The target is the plasmid stabilization protein ParE from Pseudomonadaceae.

Target sequence: MLTIALTDKAQSDLEGIHEYYATICGSVVANRIVIDVLGELESLRTFSGLGRRSEFPGVRELVLGRYPYAAPYRVKGDQVQVLRVLHHSMDR

Starting nanobody, numbered sequentially along the chain: QVQLQESGGGLVQAGGSLRLSCAASGNISSNDFMGWYRQAPGKEREFVAGILGDEIGYADSVKGRFTISRDNAKNTVYLQMNSLKPEDTAVYYCAAILMKSGEMYWGQGTQVTVSS

The two are predicted to dock like this:
Amino acid sequence: MLTIALTDKAQSDLEGIHEYYATICGSVVANRIVIDVLGELESLRTFSGLGRRSEFPGVRELVLGRYPYAAPYRVKGDQVQVLRVLHHSMDR
Amino acid sequence: QVQLQESGGGLVQAGGSLRLSCAASGNISSNDFMGWYRQAPGKEREFVAGILGDEIGYADSVKGRFTISRDNAKNTVYLQMNSLKPEDTAVYYCAAILMKSGEMYWGQGTQVTVSS
Repeated sequence: MLTIALTDKAQSDLEGIHEYYATICGSVVANRIVIDVLGELESLRTFSGLGRRSEFPGVRELVLGRYPYAAPYRVKGDQVQVLRVLHHSMDR
Repeated sequence: QVQLQESGGGLVQAGGSLRLSCAASGNISSNDFMGWYRQAPGKEREFVAGILGDEIGYADSVKGRFTISRDNAKNTVYLQMNSLKPEDTAVYYCAAILMKSGEMYWGQGTQVTVSS
């Protein structure tokens, strides 16, 4: 099993997601959303090839199933490094 | 897309109760957020209560007095408003957020007026 590491930018992305939903839906719903996002990222510890290949060498992208986010990541040694958690349209 | 229709607003004496309904149509499920917001004259629209799956949240100003619930078979969300106060007077809006896309939809609003 690999370990998951969030870059400073990925951590900041998650904080922004929380702030957005806390403002429009209240903190209870915002907390749940962030827990769900982190839960989807946890699958990469076991299945680091789950994400699709990106245009950047060595970088894969996990498209989240329930929320409008994608997480570019790379595997470095025994770590899955989550680089960002970015908003995307489902129609792409 | 999603259409929302509020009902149940009106005039009520302080201490009284009202029940608002919001019927949703279109591609929406219990995995999407539905909530109530209100806007008093001269104020910004503010969150009142919301529901996503089994998670329910309330604004501090309404906790203990308002209850949100959902009937999944009818795609309808309710706001039971008890112990109403004049400061609860506002236009109440229903909203939905489709979680997979982030798209947000609003109803037309229903007036609630609480007299002393």

All structures and outcomes here come from prediction, and no affinity has been measured.

Problem: Design 1 changes N to F at position 31 in CDR1 and L to P at position 52 in CDR2. N31 grazes target R66, while L52 rests against target V29 and I33. How does it compare with the start?

Solution: The predicted loss is large, and no reliable binding arrangement emerges. Proline may distort CDR2 and give up leucine's hydrophobic contact, but the two replacements cannot be judged separately. The start remains the running best.

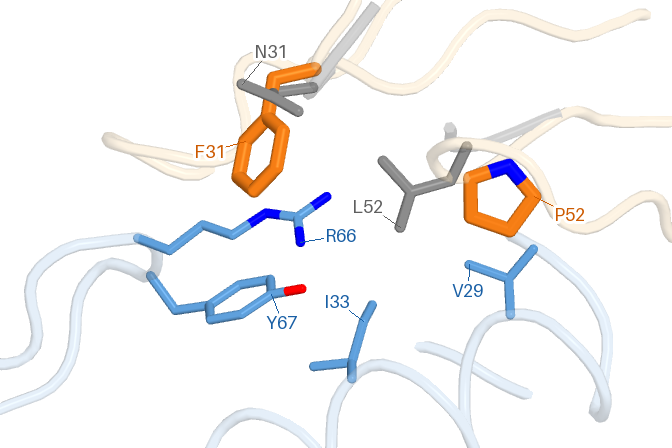
L to P at position 52 and N to F at position 31, overlaid on the earlier pose near target V29, I33, R66 and Y67, with old side chains gray, new ones orange and target residues blue. Only one of the repeated predictions is pictured each time, with dashes for its possible hydrogen bonds; only those that persist from model to model count as bonds in the text.

Problem: Binder M99, in CDR3, nestles among target Y21, I33 and Y67. What happens with M to L at position 99?

Solution: Computed binding goes down, and the binder's placement becomes uncertain. Leucine is also hydrophobic, so its shorter, branched shape may be the difficulty.

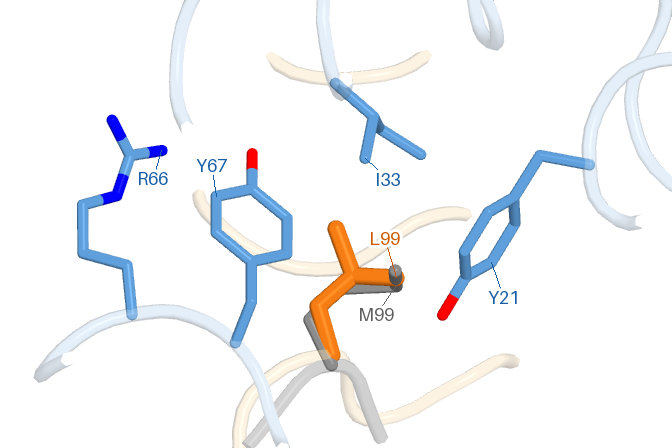
M to L at position 99, with target Y21, I33, R66 and Y67.

Problem: What about M to N at position 99, against the same target Y21, I33 and Y67?

Solution: The calculation strongly disfavors this design and finds no dependable pose. A short, polar amide probably cannot fill the largely nonpolar space that methionine occupies.

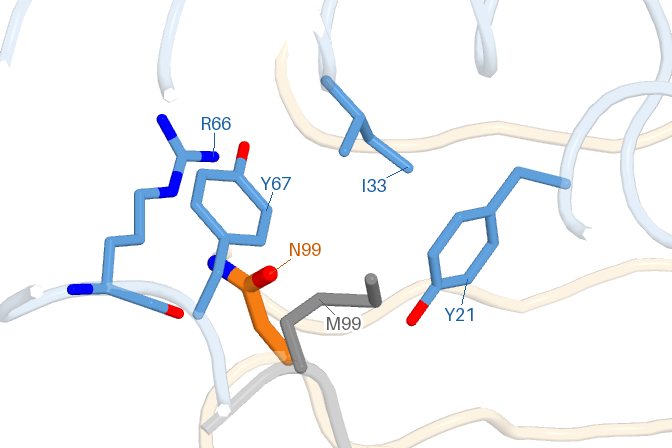
M to N at position 99, overlaid on the earlier pose near target Y21, I33, R66 and Y67.

Problem: Design 4 combines N to D at position 31 with K to R at position 100 in CDR3. N31 brushes target R66, and K100 lies against target M90. How does the pair fare?

Solution: The result is a predicted gain, making this the running best. D31 lies against target R66 and forms a salt bridge and a backbone hydrogen bond with it. R100 gives up the M90 contact and hydrogen-bonds to R66, backbone to backbone. Securing this target loop plausibly helps, though neither replacement can take the credit alone.

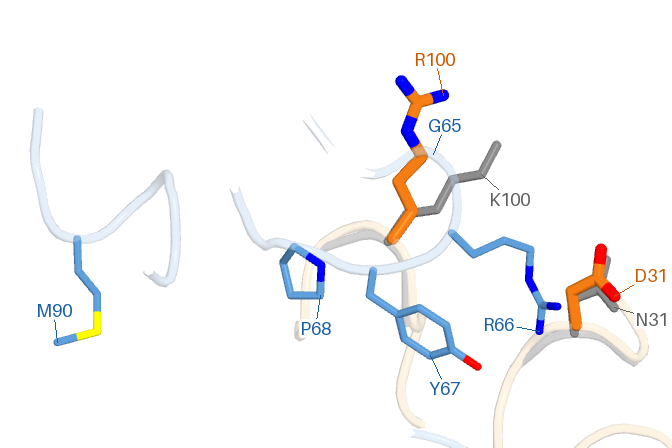
K to R at position 100 and N to D at position 31, with target G65, R66, Y67, P68 and M90.

Problem: With D31 and R100 carried forward, what does L to E at position 52 do where leucine meets target V29 and I33?

Solution: It is predicted to destabilize the complex severely, leaving no trustworthy model of the interface. Pressing a carboxylate against hydrophobic side chains would likely strip it of water without supplying a partner.

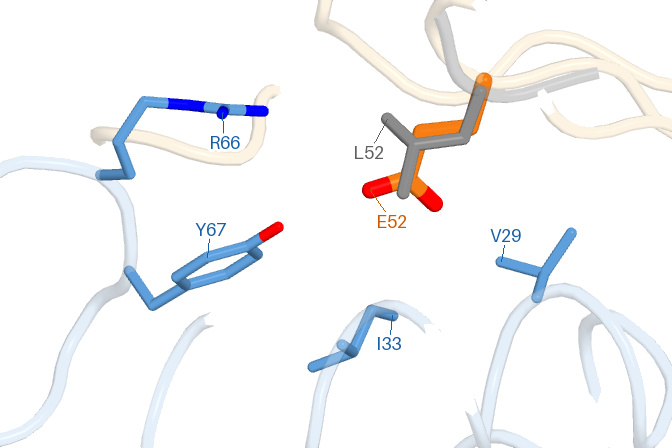
L to E at position 52, overlaid on the earlier pose near target V29, I33, R66 and Y67.

Problem: Binder S30, in CDR1, has no consistent contact with the target. Does S to D at position 30 matter?

Solution: Computed binding is essentially unchanged, and the running best stands. D30 finds no lasting partner either, presumably leaving its charge in solvent.

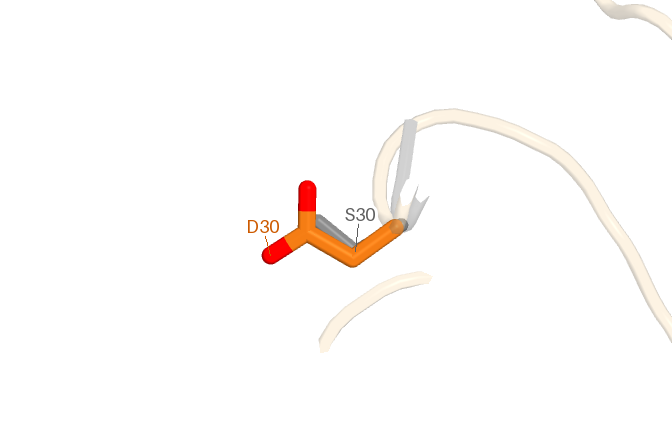
S to D at position 30, with no target residue close enough to draw.

Problem: Binder D31 touches target R66 and makes a salt bridge and a backbone hydrogen bond with it. What follows from D to E at position 31?

Solution: The calculation rates the two about equally, so D31 stays. E31 only skims R66, which suggests that the precise salt bridge is dispensable. The retained negative charge may still suit the nearby arginine.

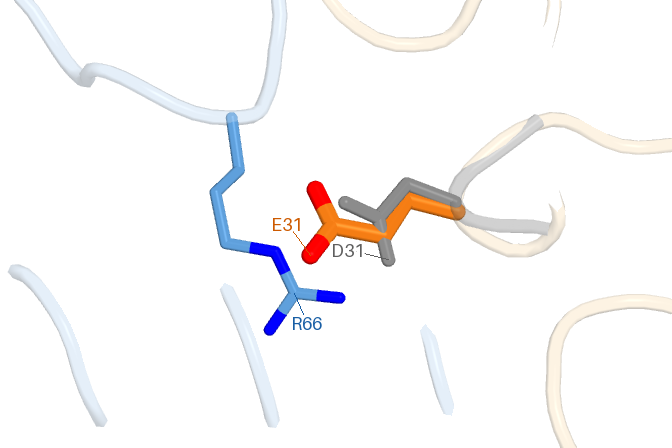
D to E at position 31, with target R66.

Problem: Design 8 makes D to T at position 31 and L to I at position 52. The old residues engage target R66 and target V29 and I33, respectively. What is the effect?

Solution: This is expected to be a much weaker binder, with no well-defined placement. Threonine removes a charge and isoleucine reshapes a hydrophobic contact, and this design alone cannot apportion the loss.

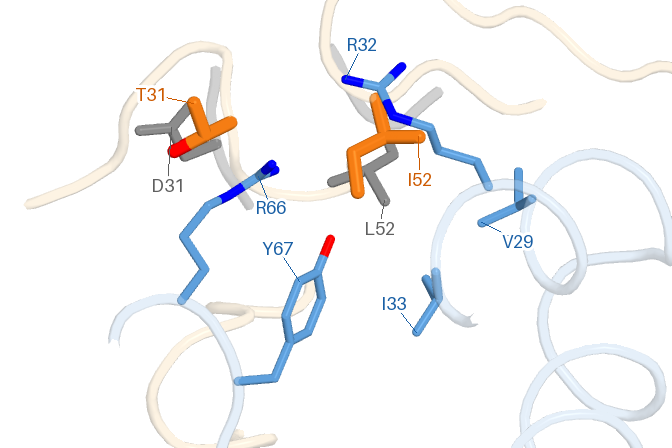
L to I at position 52 and D to T at position 31, with target V29, R32, I33, R66 and Y67.

Problem: D to N at position 31 alters the partner of target R66, while I to L at position 56 alters a CDR2 residue that grazes target V28. How do they do together?

Solution: Computed binding falls. N31 keeps only a faint contact with R66, and L56 grazes V28 as before. Since glutamate is tolerated without the salt bridge, losing the negative charge is a plausible cause, although L56 may contribute.

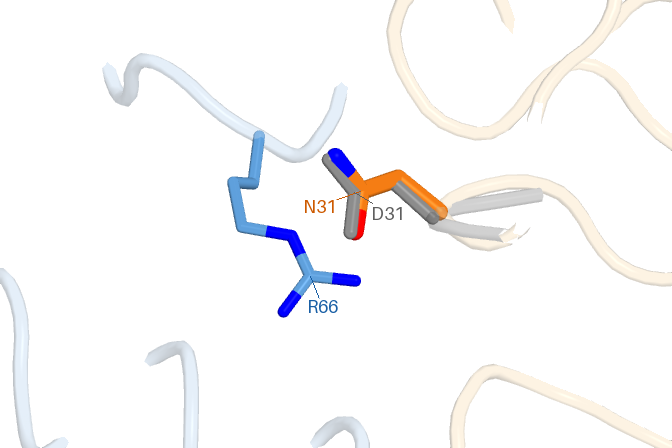
D to N at position 31, with target R66.

Problem: Design 10 has F to R at position 33 in CDR1 and R to H at position 100. F33 sits against target C25 and V29, and R100 shares a backbone hydrogen bond with target R66. What is predicted?

Solution: A large predicted loss follows, without a credible pose. A charged arginine seems ill suited to this nonpolar stretch of target helix, but histidine's part is unresolved.

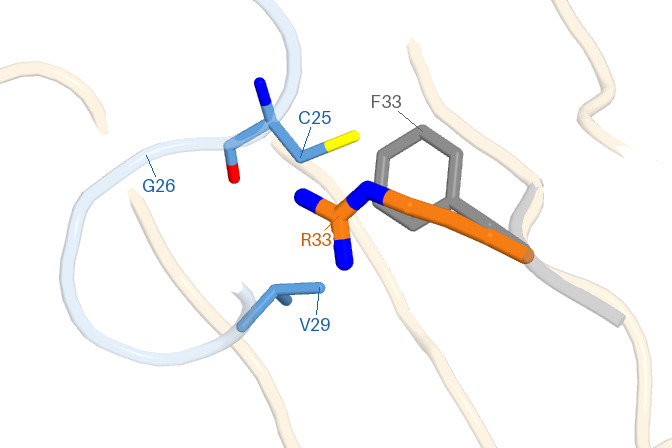
F to R at position 33, overlaid on the earlier pose near target C25, G26 and V29.

Problem: F to Q at position 33 replaces the ring touching target C25 and V29. E to H at position 55, in CDR2, replaces a side chain touching target R32. How does this combination compare?

Solution: It is heavily disfavored by the calculation, which cannot place the binder with assurance. Removing the aromatic surface may be costly, as may removing an acid beside R32.

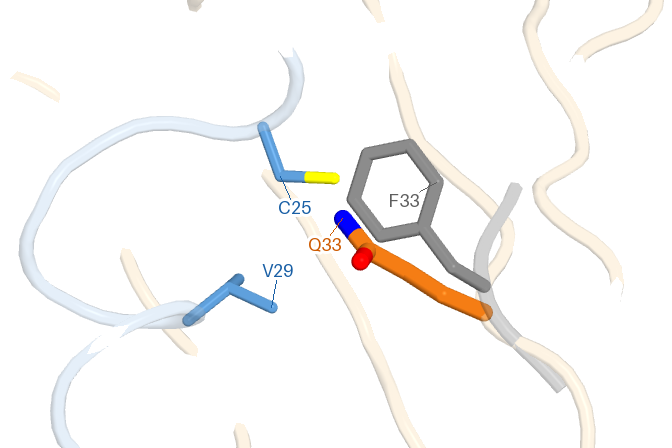
F to Q at position 33, with target C25 and V29.

Problem: What does L to I at position 52 do by itself, where leucine contacts target V29 and I33?

Solution: Computed binding drops sharply and the pose becomes unreliable, so this replacement could account for the loss in design 8. Isoleucine is leucine's isomer but branches closer to the backbone, suggesting that the site needs a particular shape as well as hydrophobicity.

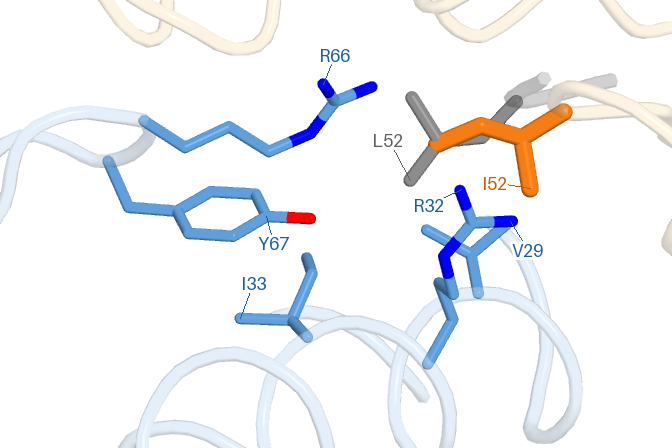
L to I at position 52, with target V29, R32, I33, R66 and Y67.

Problem: Design 13 makes M to Y at position 99, where methionine lies among target Y21, I33 and Y67. How does a ring fare here?

Solution: The design is expected to bind far more weakly, and no convincing arrangement is found. Taken with leucine and asparagine, the result suggests that this space suits a long, slender, flexible side chain.

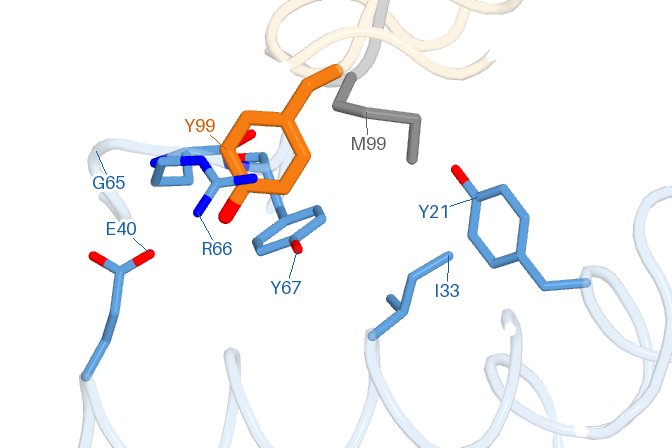
M to Y at position 99, overlaid on the earlier pose near target Y21, I33, E40, G65, R66 and Y67.

Problem: Binder F33 rests on target C25 and V29. What comes of F to Y at position 33?

Solution: The predicted gain is large, and this becomes the running best. Y33 keeps the C25 and V29 contacts, while binder M104 takes over from binder I97 against target I24. CDR3 may settle differently, but no hydrogen bond from the new hydroxyl to the target appears, and the contacts do not explain the size of the gain.

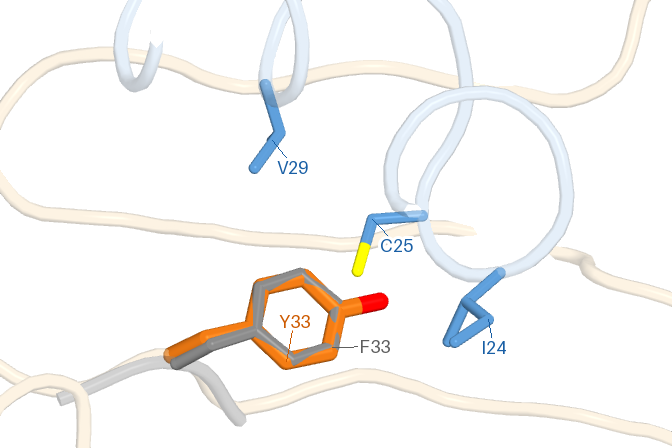
F to Y at position 33, with target I24, C25 and V29.

Problem: The running best now carries D31, Y33 and R100. Its R100 touches target R66 and hydrogen-bonds to the backbones of target G65 and R66, whereas L98 in CDR3 has no regular target contact. What do L to N at position 98 and R to F at position 100 do?

Solution: Together they are predicted to destabilize the complex. F100 keeps the backbone bond to R66 and touches G65, but loses the hydrogen bond to G65. N98 makes no lasting contact, and binder M104 leaves target I24. Phenylalanine's lack of side-chain hydrogen-bond donors may matter, as may an effect of N98 on loop shape.

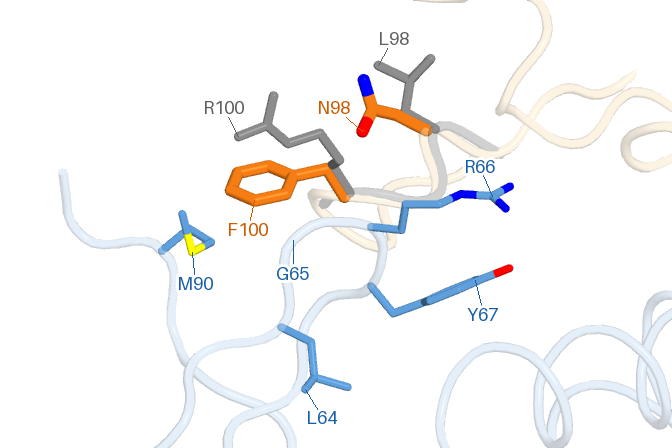
R to F at position 100 and L to N at position 98, with target L64, G65, R66, Y67 and M90.

Problem: Binder S30 still has no steady target partner. What does S to D at position 30 do now that Y33 is present?

Solution: Again there is no appreciable predicted change, and S30 is kept. The aspartate apparently remains outside the interface.

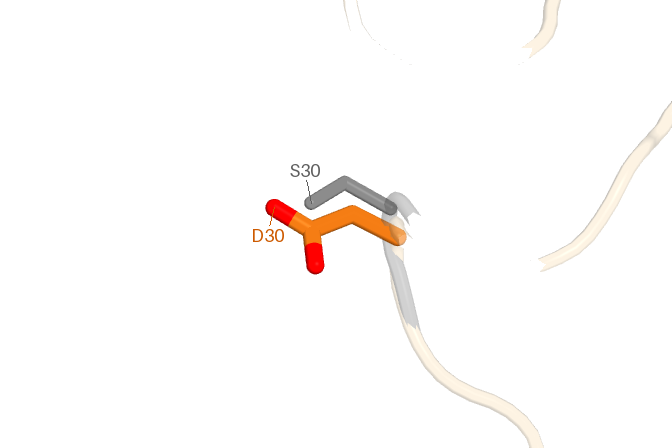
S to D at position 30, with no target residue within drawing range.

Problem: Binder G57, in CDR2, makes a glancing contact with target V28. What is the effect of G to S at position 57?

Solution: Computed binding holds level, so the replacement is not adopted. S57 hydrogen-bonds to the target backbone at C25, V28 and V29 and touches G26, while binder M104 loses target I24. The new bonds may merely offset that loss or replace bonds to water.

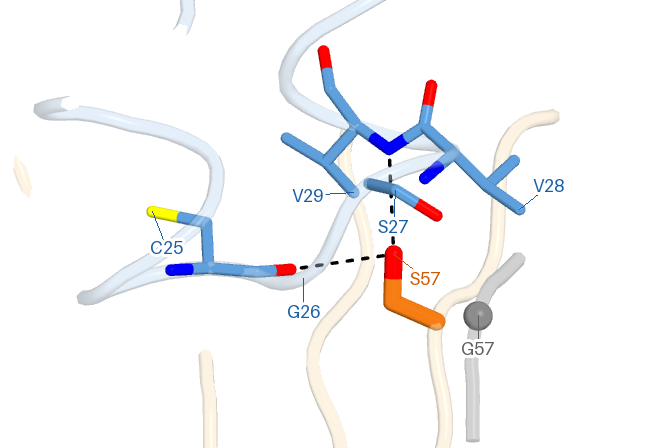
G to S at position 57, with target C25, G26, S27, V28 and V29.

Problem: Binder E55 lies alongside target R32. How does E to Y at position 55 compare?

Solution: The calculation has no clear preference, and E55 stays. Y55 keeps the contact and adds a hydrogen bond to R32, while binder M104 again loses target I24. An acid is evidently not essential here, perhaps because tyrosine can also pair with arginine.

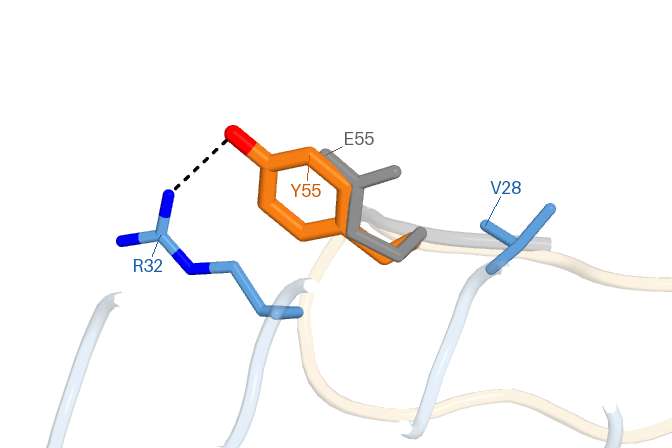
E to Y at position 55, with target V28 and R32.

Problem: Design 19 pairs L to K at position 52 with I to Y at position 97 in CDR3. L52 contacts target V29 and I33, and I97 lightly brushes target Y21, I24 and C25. What results?

Solution: Computed binding plunges, with no secure placement of the binder. Lysine's charge probably suits the hydrophobic patch poorly, consistent with the other losses at position 52, though the bulkier Y97 could also interfere.

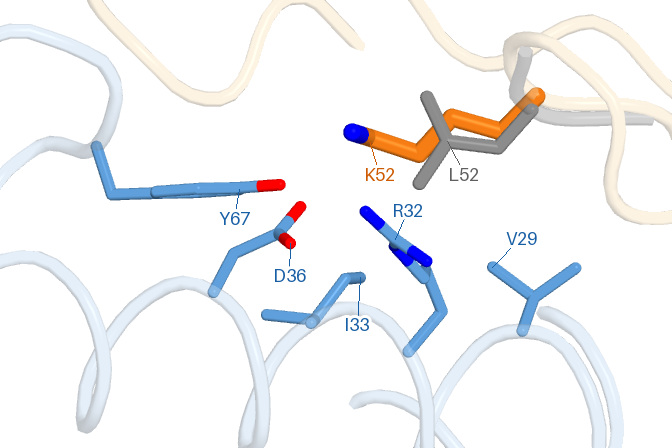
L to K at position 52, overlaid on the earlier pose near target V29, R32, I33, D36 and Y67.

The best overall is design 14, with N to D at position 31, F to Y at position 33 and K to R at position 100. Its interface is modelled with confidence, and it is expected to be a much stronger binder than the start.

Final sequence: QVQLQESGGGLVQAGGSLRLSCAASGNISSDDYMGWYRQAPGKEREFVAGILGDEIGYADSVKGRFTISRDNAKNTVYLQMNSLKPEDTAVYYCAAILMRSGEMYWGQGTQVTVSS

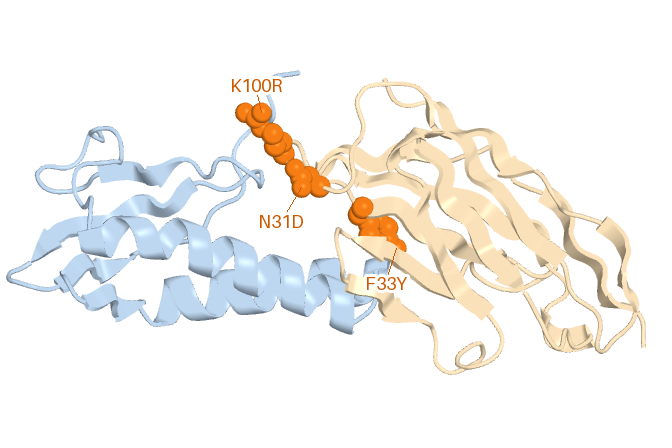
The whole final complex, with the target pale blue, the binder pale orange and side chains that differ from the start as orange spheres.

The predictions favor a binder that closely fits the target's largely nonpolar helical surface. That means an aromatic ring at position 33, preferably tyrosine, against target C25 and V29; leucine at 52 against target V29 and I33; and methionine at 99 among target Y21, I33 and Y67. Framework residues also take part, with Y37 hydrogen-bonding to the backbone of target I24 and F47 touching target C25, though neither is varied here.

At the target's G65 and R66 loop, the predictions favor an acidic residue at binder position 31 together with arginine at 100. D31 touches R66 in the final model without a persistent salt bridge, and R100 hydrogen-bonds to the loop's backbone. Positions 30, 55 and 57 tolerate the replacements tried, but added hydrogen bonds at 55 and 57 bring no predicted gain. The changes to avoid are charged or strongly polar side chains on the hydrophobic patch and any reshaping of L52 or M99, where even conservative replacements are disfavored by the calculation.